Tuning a nanobody against a bacterial tRNA methyltransferase

The site on this bacterial tRNA methyltransferase posed a mixed chemical problem: strands bearing leucines lay beside a helix rich in positive charge and a loop carrying an aspartate. A binder had to cover the greasy surface without stranding those charges away from water or a partner.

Target sequence: MSTNIDLRGVSCPTNFVKAKLALEDIETGEIARILLDDGEPVKNVPRSLKAEGHKLLGLKQAEEGHYVLELEKGAE

Starting nanobody: QLQLVESGGGLVQAGGSMRLSCAASGSISVYYTGWHRQAPGKQRELVAAILGSATDYDDSVKGRFTISRDNTKNTVYLQMNSLKVEDTAVYYCARANFSSDEPDYWGQGTQVTVSS

Here is the predicted structure of the unmutated complex.
Amino acid sequence: MSTNIDLRGVSCPTNFVKAKLALEDIETGEIARILLDDGEPVKNVPRSLKAEGHKLLGLKQAEEGHYVLELEKGAE
Amino acid sequence: QLQLVESGGGLVQAGGSMRLSCAASGSISVYYTGWHRQAPGKQRELVAAILGSATDYDDSVKGRFTISRDNTKNTVYLQMNSLKVEDTAVYYCARANFSSDEPDYWGQGTQVTVSS
């Protein structure tokens, strides 16, 4: 089971805050898929989430051009 | 297995310019790709990296170096202008997943020597 968090159209740092809030609603060990715009979002959001203790699993680029970050929720 | 092949290094006088190329044997579109350098007696350090339109530069090269990429050729370029003797190093092409400072693939390196 995975949770989708769509941050397209949301600039830094509001996108990171939204990601943090959404991840509070899932349990440690659950998988989240985070949709991110090119530019500052794909650069900064993964780094910030890794620093929060989440395990980054992969990054893919959709045909539409945005990125999808897959991560495992870490301990709070 | 991904291979990274650097080219373009050599000898150049201070104030000069040089362009490095890094050709990847596979897709780099979702990865940070760029260069680290290692001067004699020093640790390997990030110079520049690119993912999508996002770029990362070491403060010592900002304004002088420009990284770019051509996804159709799986190639990344480093244009180095206003070169200084302190830029002398072996430059390694590198690919990383989520952070430009954690590469998982390295090229063999190319020597850049800047003479005064």
């Amino acid at each position: 089971m995975s949770t989708n968090i769509d941050l397209r159209g949301v600039s830094c740092p509001t996108n990171f805050v939204k990601a943090k809030l959404a991840l509070e609603d899932i349990e440690t060990g659950e998988i989240a898929r985070i949709l991110l715009d090119d530019g500052e979002p794909v650069k900064n959001v993964p780094r910030s989430l890794k620093a929060e203790g989440h395990k980054l699993l992969g990054l893919k680029q959709a045909e539409e051009g945005h990125y999808v970050l897959e991560l495992e929720k870490g301990a709070e | 297995q991904l291979q990274l092949v650097e080219s373009g290094g050599g000898l150049v006088q201070a104030g000069g310019s040089m362009r490095l190329s890094c050709a990847a044997s596979g897709s780099i579109s979702v990865y940070y790709t760029g260069w680290h350098r290692q001067a004699p007696g020093k640790q390997r350090e990030l110079v520049a990296a690119i993912l999508g339109s996002a770029t990362d530069y070491d403060d010592s090269v900002k304004g002088r170096f420009t990284i770019s990429r051509d996804n159709t050729k799986n190639t990344v370029y480093l244009q180095m202008n206003s070169l200084k003797v302190e830029d002398t190093a072996v430059y390694y092409c590198a690919r990383a997943n989520f952070s430009s400072d954690e590469p998982d693939y390295w090229g063999q390196g190319t020597q850049v020597t800047v003479s005064s």

Every structure and effect described here came from a computational model's assessment of the interface, and none was measured. Numbering is sequential along each chain, not an antibody scheme. Each mutant was built on, and compared with, the current lead, initially the starting nanobody.

The first mutant combined V30N and E102D. In CDR1, Val30 had rested against target Leu59, Lys60 and Gln61, while Glu102 in CDR3 formed a salt bridge with target Lys50. Predicted affinity decreased, and no reliable pose emerged. Asparagine may have been too polar, or aspartate too short.

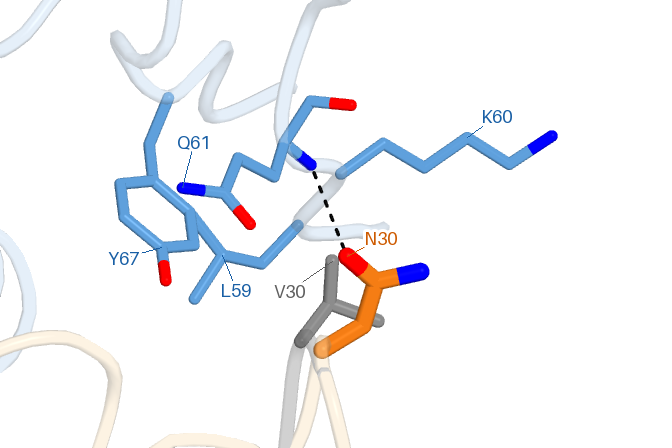
V30N beside target Leu59, Lys60, Gln61 and Tyr67, with the old side chain gray, the new one orange and target residues blue. Only one of the repeated predictions is pictured each time, with dashes for its possible hydrogen bonds; some don't hold up in repeat predictions, and the text doesn't count them.

S29N and V30L changed that same valine and Ser29, which grazed target Gln61 and Tyr67. The mutant scored far below the current lead and could not be placed confidently. Leucine preserved hydrophobicity, so its shape or the new asparagine was possibly responsible.

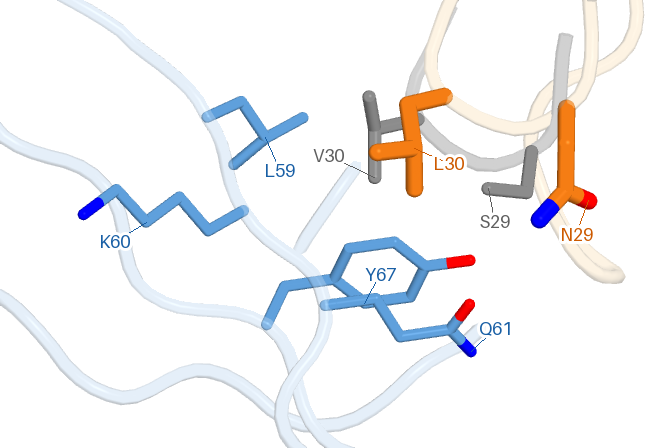
V30L and S29N near target Leu59, Lys60, Gln61 and Tyr67.

In CDR2, S53R and T55E replaced Ser53, hydrogen-bonded to target Asp38 through backbone and side chain, and Thr55, which had a backbone hydrogen bond with target Lys43. Computed binding went down, leaving the pose uncertain. Although opposite in charge to Asp38, arginine may have been too long to reproduce serine's bonds.

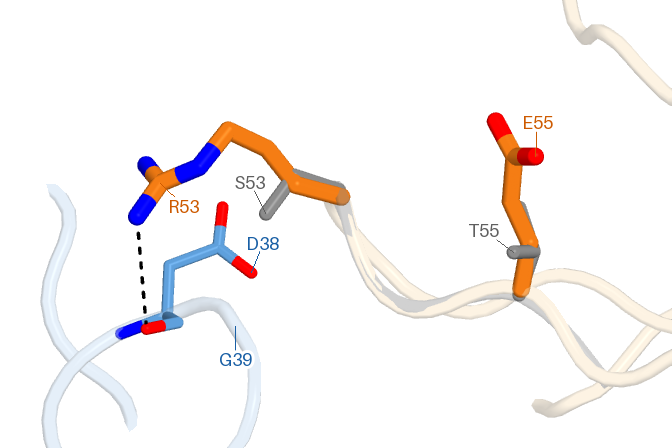
S53R and T55E near target Asp38 and Gly39.

S53N altered the same serine, while D56W replaced an aspartate salt-bridged to target Lys43 and Arg47. The pair was predicted to diminish binding greatly. No dependable structure resulted, but losing an acid beside two basic residues was a plausible cost.

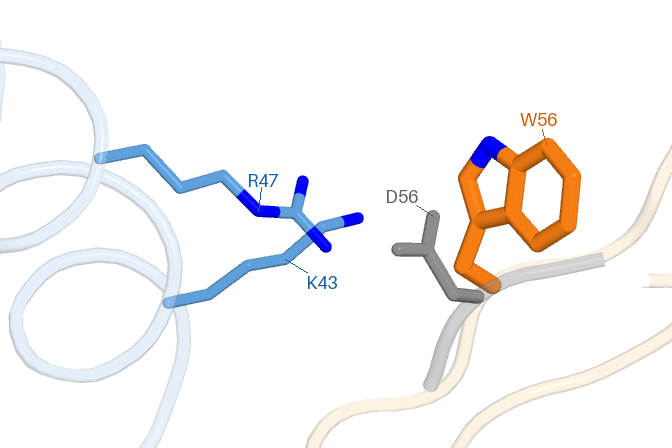
D56W laid onto the earlier pose, with target Lys43 and Arg47.

Next came G52R and S53E, at a glycine that brushed target Asp38 and Tyr67 and the serine bonded to Asp38. Predicted affinity decreased sharply, with no settled pose. Arginine probably crowded the loop, and glutamate may have repelled Asp38.

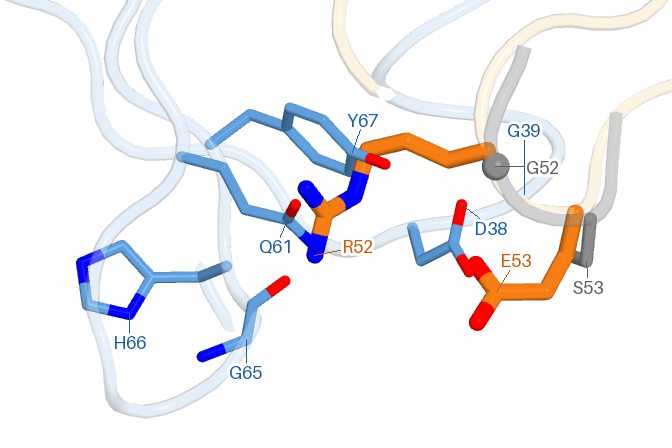
G52R and S53E overlaid on the earlier pose, near target Asp38, Gly39 and Tyr67.

S29Q with V30L revisited the CDR1 residues beside target Gln61. This mutant was predicted to bind much more weakly, and its placement was unclear. Both Leu30 mutants had now fared badly, which cast suspicion on leucine without isolating it.

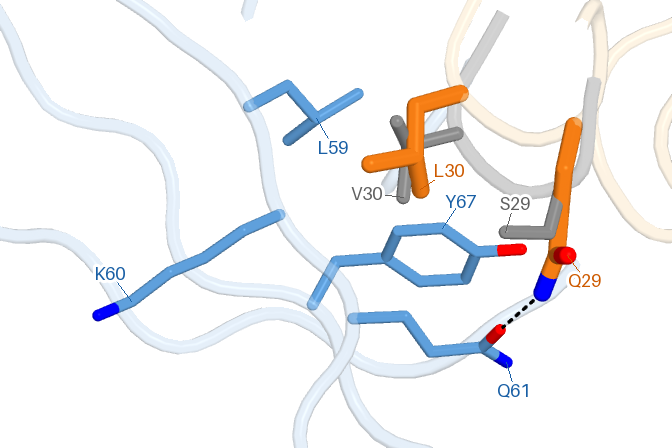
V30L and S29Q beside target Leu59, Lys60, Gln61 and Tyr67.

Y32D replaced a tyrosine lightly touching target Val42, Lys43 and Arg47, and E102Y replaced the partner of target Lys50. Computed binding went down steeply, without a trustworthy pose. An acid near the basic helix apparently could not make up for removing the original ring and salt bridge.

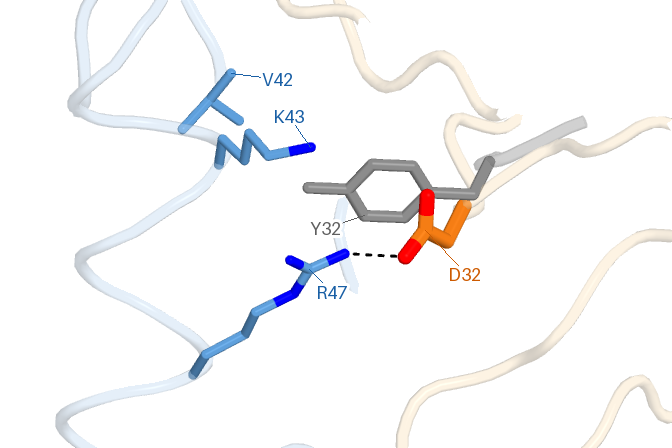
Y32D with target Val42, Lys43 and Arg47.

S29E and T55S changed the serine skimming target Gln61 and the threonine bonded to target Lys43. The result scored far below the current lead. Its contacts were unresolved and offered no explanation, especially as serine could make the same backbone bond.

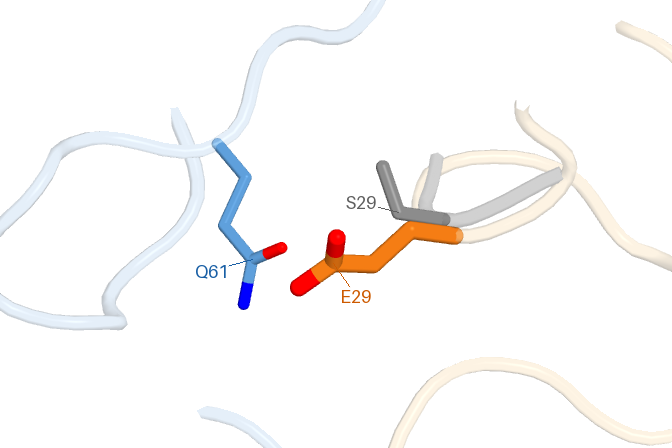
S29E laid onto the earlier pose, beside target Gln61.

A54V enlarged a CDR2 alanine nestled against target Gly39 and Lys43, while S100G trimmed a CDR3 serine grazing target Arg47. Predicted affinity increased, and this mutant became the current lead. Both new residues kept their predecessors' contacts, but binder Asp101 took over from Glu102 as the partner of target Lys50. Binder Val30 and Leu51 settled against target Tyr67, while Leu51 eased off target Val42 and Thr55 lost its bond to target Lys43. Glycine's flexibility may have let CDR3 rearrange, though neither mutation was tested alone.

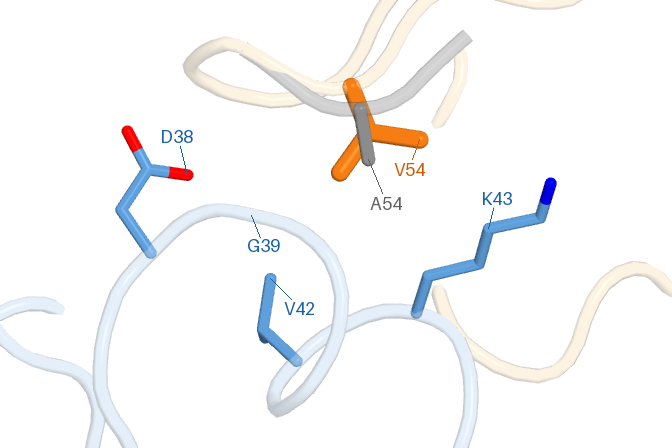
A54V among target Asp38, Gly39, Val42 and Lys43.

V54D and D101Y then replaced the valine against target Gly39 and Lys43 and the aspartate paired with target Lys50. Together they were predicted to diminish binding severely, and no pose was convincing. Tyrosine could not keep the salt bridge, and the new acid may have sat too near target Asp38.

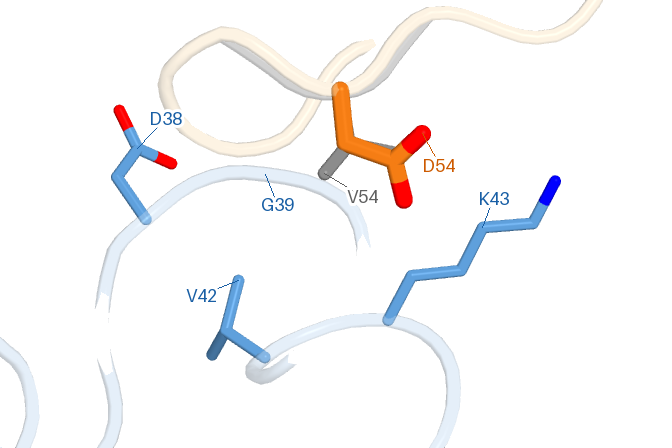
V54D overlaid on the earlier pose, among target Asp38, Gly39, Val42 and Lys43.

G52Y and D101G altered the glycine near target Asp38 and Tyr67 and, again, the partner of Lys50. Computed binding went far down. With the pose undetermined, crowding in CDR2 and the missing charge were both reasonable suspects.

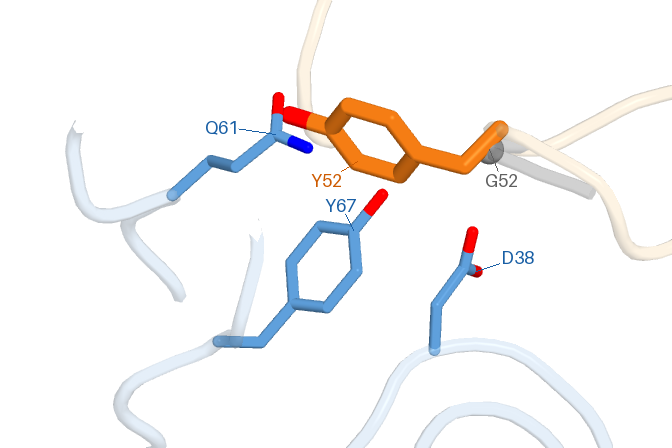
G52Y laid onto the earlier pose, near target Asp38, Gln61 and Tyr67.

V54A restored alanine against target Gly39 and Lys43, and S99A replaced a CDR3 serine in faint contact with target Arg47, Lys50 and Leu56. Predicted to bind much more tightly, this mutant became the current lead. Ala54 kept the same partners, and Ala99 only brushed target Lys43 and Arg47. Binder Thr55 regained its backbone bond to Lys43, and binder Asp56 gained packing and a salt bridge there, although Leu51 loosened from target Tyr67. The smaller side chains may have let CDR2 seat better around that lysine, but their contributions could not be separated.

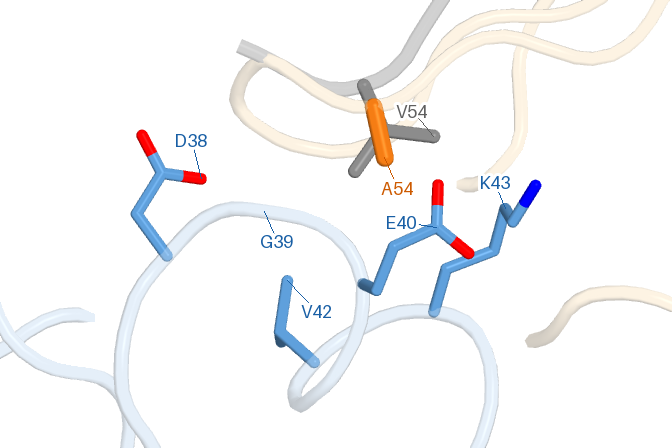
V54A among target Asp38, Gly39, Glu40, Val42 and Lys43.

V30F and L51M changed the valine lying on target Leu59, Lys60 and Tyr67 and a CDR2 leucine skirting target Asp38, Val42, Lys43 and Leu59. The mutant scored below the current lead. Phe30 leaned on target Gln61 and Tyr67, and Met51 stayed peripheral. Binder Ala54 gained contact with target Glu40, while Thr55 lost its bond to Lys43. The ring was perhaps too large for valine's niche.

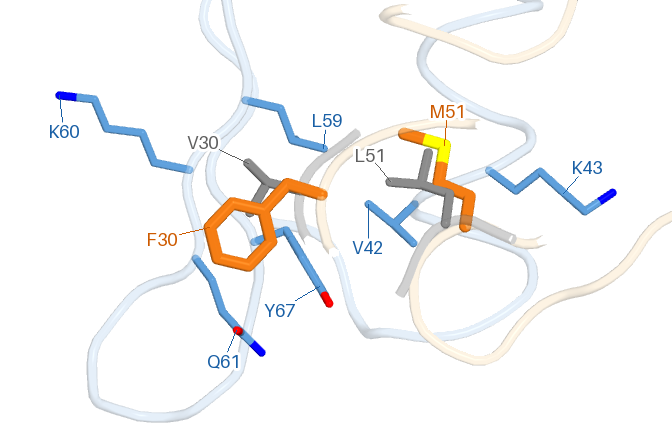
V30F and L51M with target Val42, Lys43, Leu59, Lys60, Gln61 and Tyr67.

G52R and A99D put charges where glycine grazed target Asp38 and Tyr67 and alanine grazed target Lys43 and Arg47. Predicted affinity decreased greatly, and no clear pose formed. As with earlier Gly52 replacements, lack of room was a possible cause.

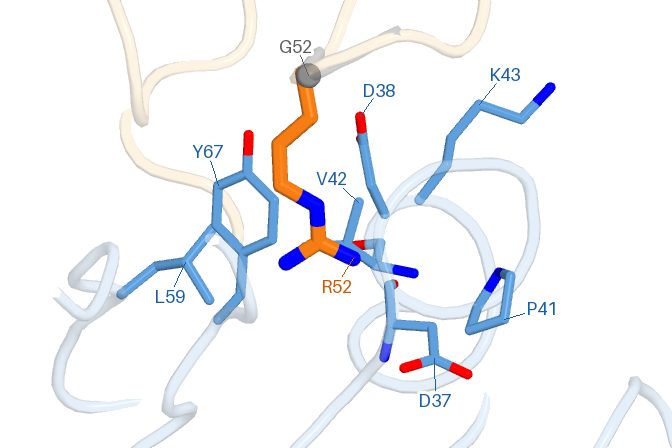
G52R overlaid on the earlier pose, near target Asp38, Val42 and Tyr67.

S53P replaced the serine bonded to target Asp38, and F98L replaced a CDR3 ring seated among target Pro46, Leu56, Gly58, Leu59 and Leu69. Computed binding went down sharply, with no credible placement. Proline lacks both a hydroxyl and a backbone NH, and leucine probably covered less of the hydrophobic patch.

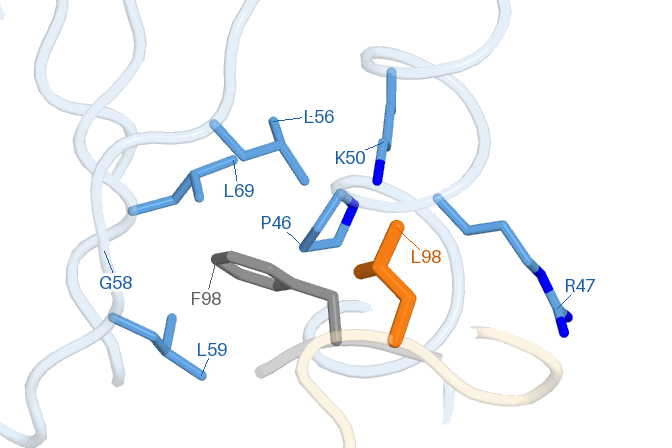
F98L laid onto the earlier pose, among target Pro46, Leu56, Leu59 and Leu69.

F98I and D101P changed the same ring and the aspartate bridging to target Lys50. This mutant was predicted to bind far more weakly. Ile98 retained only target Pro46 and Leu59, and Pro101 made no lasting contact. Binder Ala99 reached target Leu56, and Asp56 traded packing on target Lys43 for a salt bridge with Arg47. Those gains seemingly could not repay the reduced hydrophobic coverage and lost Lys50 pairing.

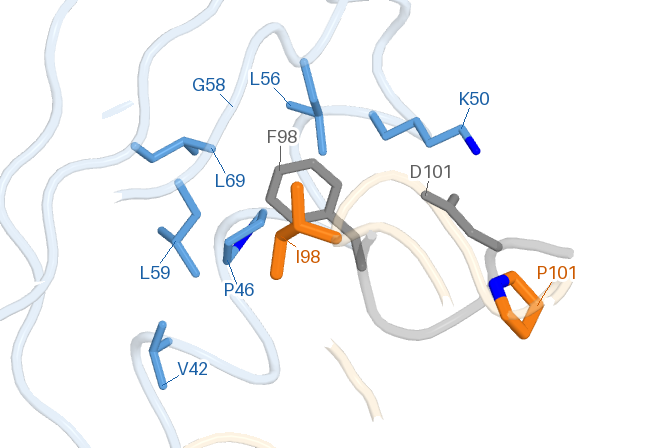
F98I and D101P with target Pro46, Lys50, Leu56, Leu59 and Leu69.

V30D and F98N put polar groups where valine met target Leu59, Lys60 and Tyr67 and phenylalanine covered the leucine patch. The pair scored far below the current lead and gave no reliable pose. Burying such groups against hydrocarbon would likely have cost hydration with little return.

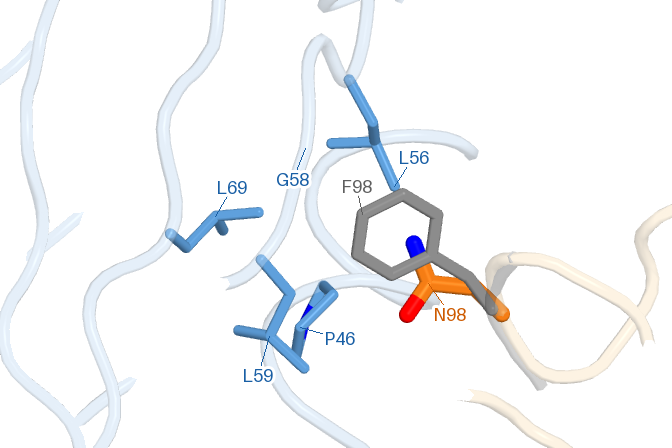
F98N overlaid on the earlier pose, among target Pro46, Leu56, Leu59 and Leu69.

The best design overall came from the V54A and S99A mutant. Because position 54 had reverted, it differed from the start only by S99A and S100G, yet it was predicted to bind much more tightly, with a confidently modelled interface.

Final sequence: QLQLVESGGGLVQAGGSMRLSCAASGSISVYYTGWHRQAPGKQRELVAAILGSATDYDDSVKGRFTISRDNTKNTVYLQMNSLKVEDTAVYYCARANFAGDEPDYWGQGTQVTVSS

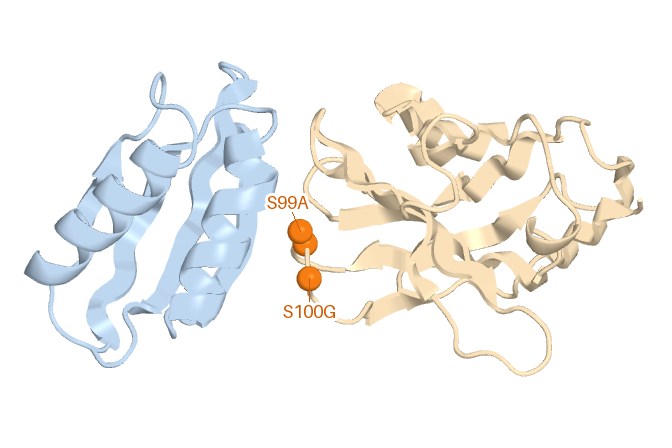
The final complex, with the target pale blue, the binder pale orange and side chains that differ from the start as orange spheres.

The predictions favored a binder with aromatic Phe98 on the target's leucine patch and compact, hydrophobic Val30 against target Leu59, Lys60 and Tyr67. In CDR2, they favored Ser53 hydrogen-bonding to target Asp38, with small Ala54, the Thr55 backbone bond and acidic Asp56 gathered around target Lys43. In CDR3, they favored acidic Asp101 facing target Lys50, preceded by small residues at 99 and 100 that probably helped indirectly. With the caution that mutations always came in pairs, they argued against bulk at binder positions 52 and 53, larger or polar residues at 30, smaller ones at 98, and removing the acids that met the target's lysines.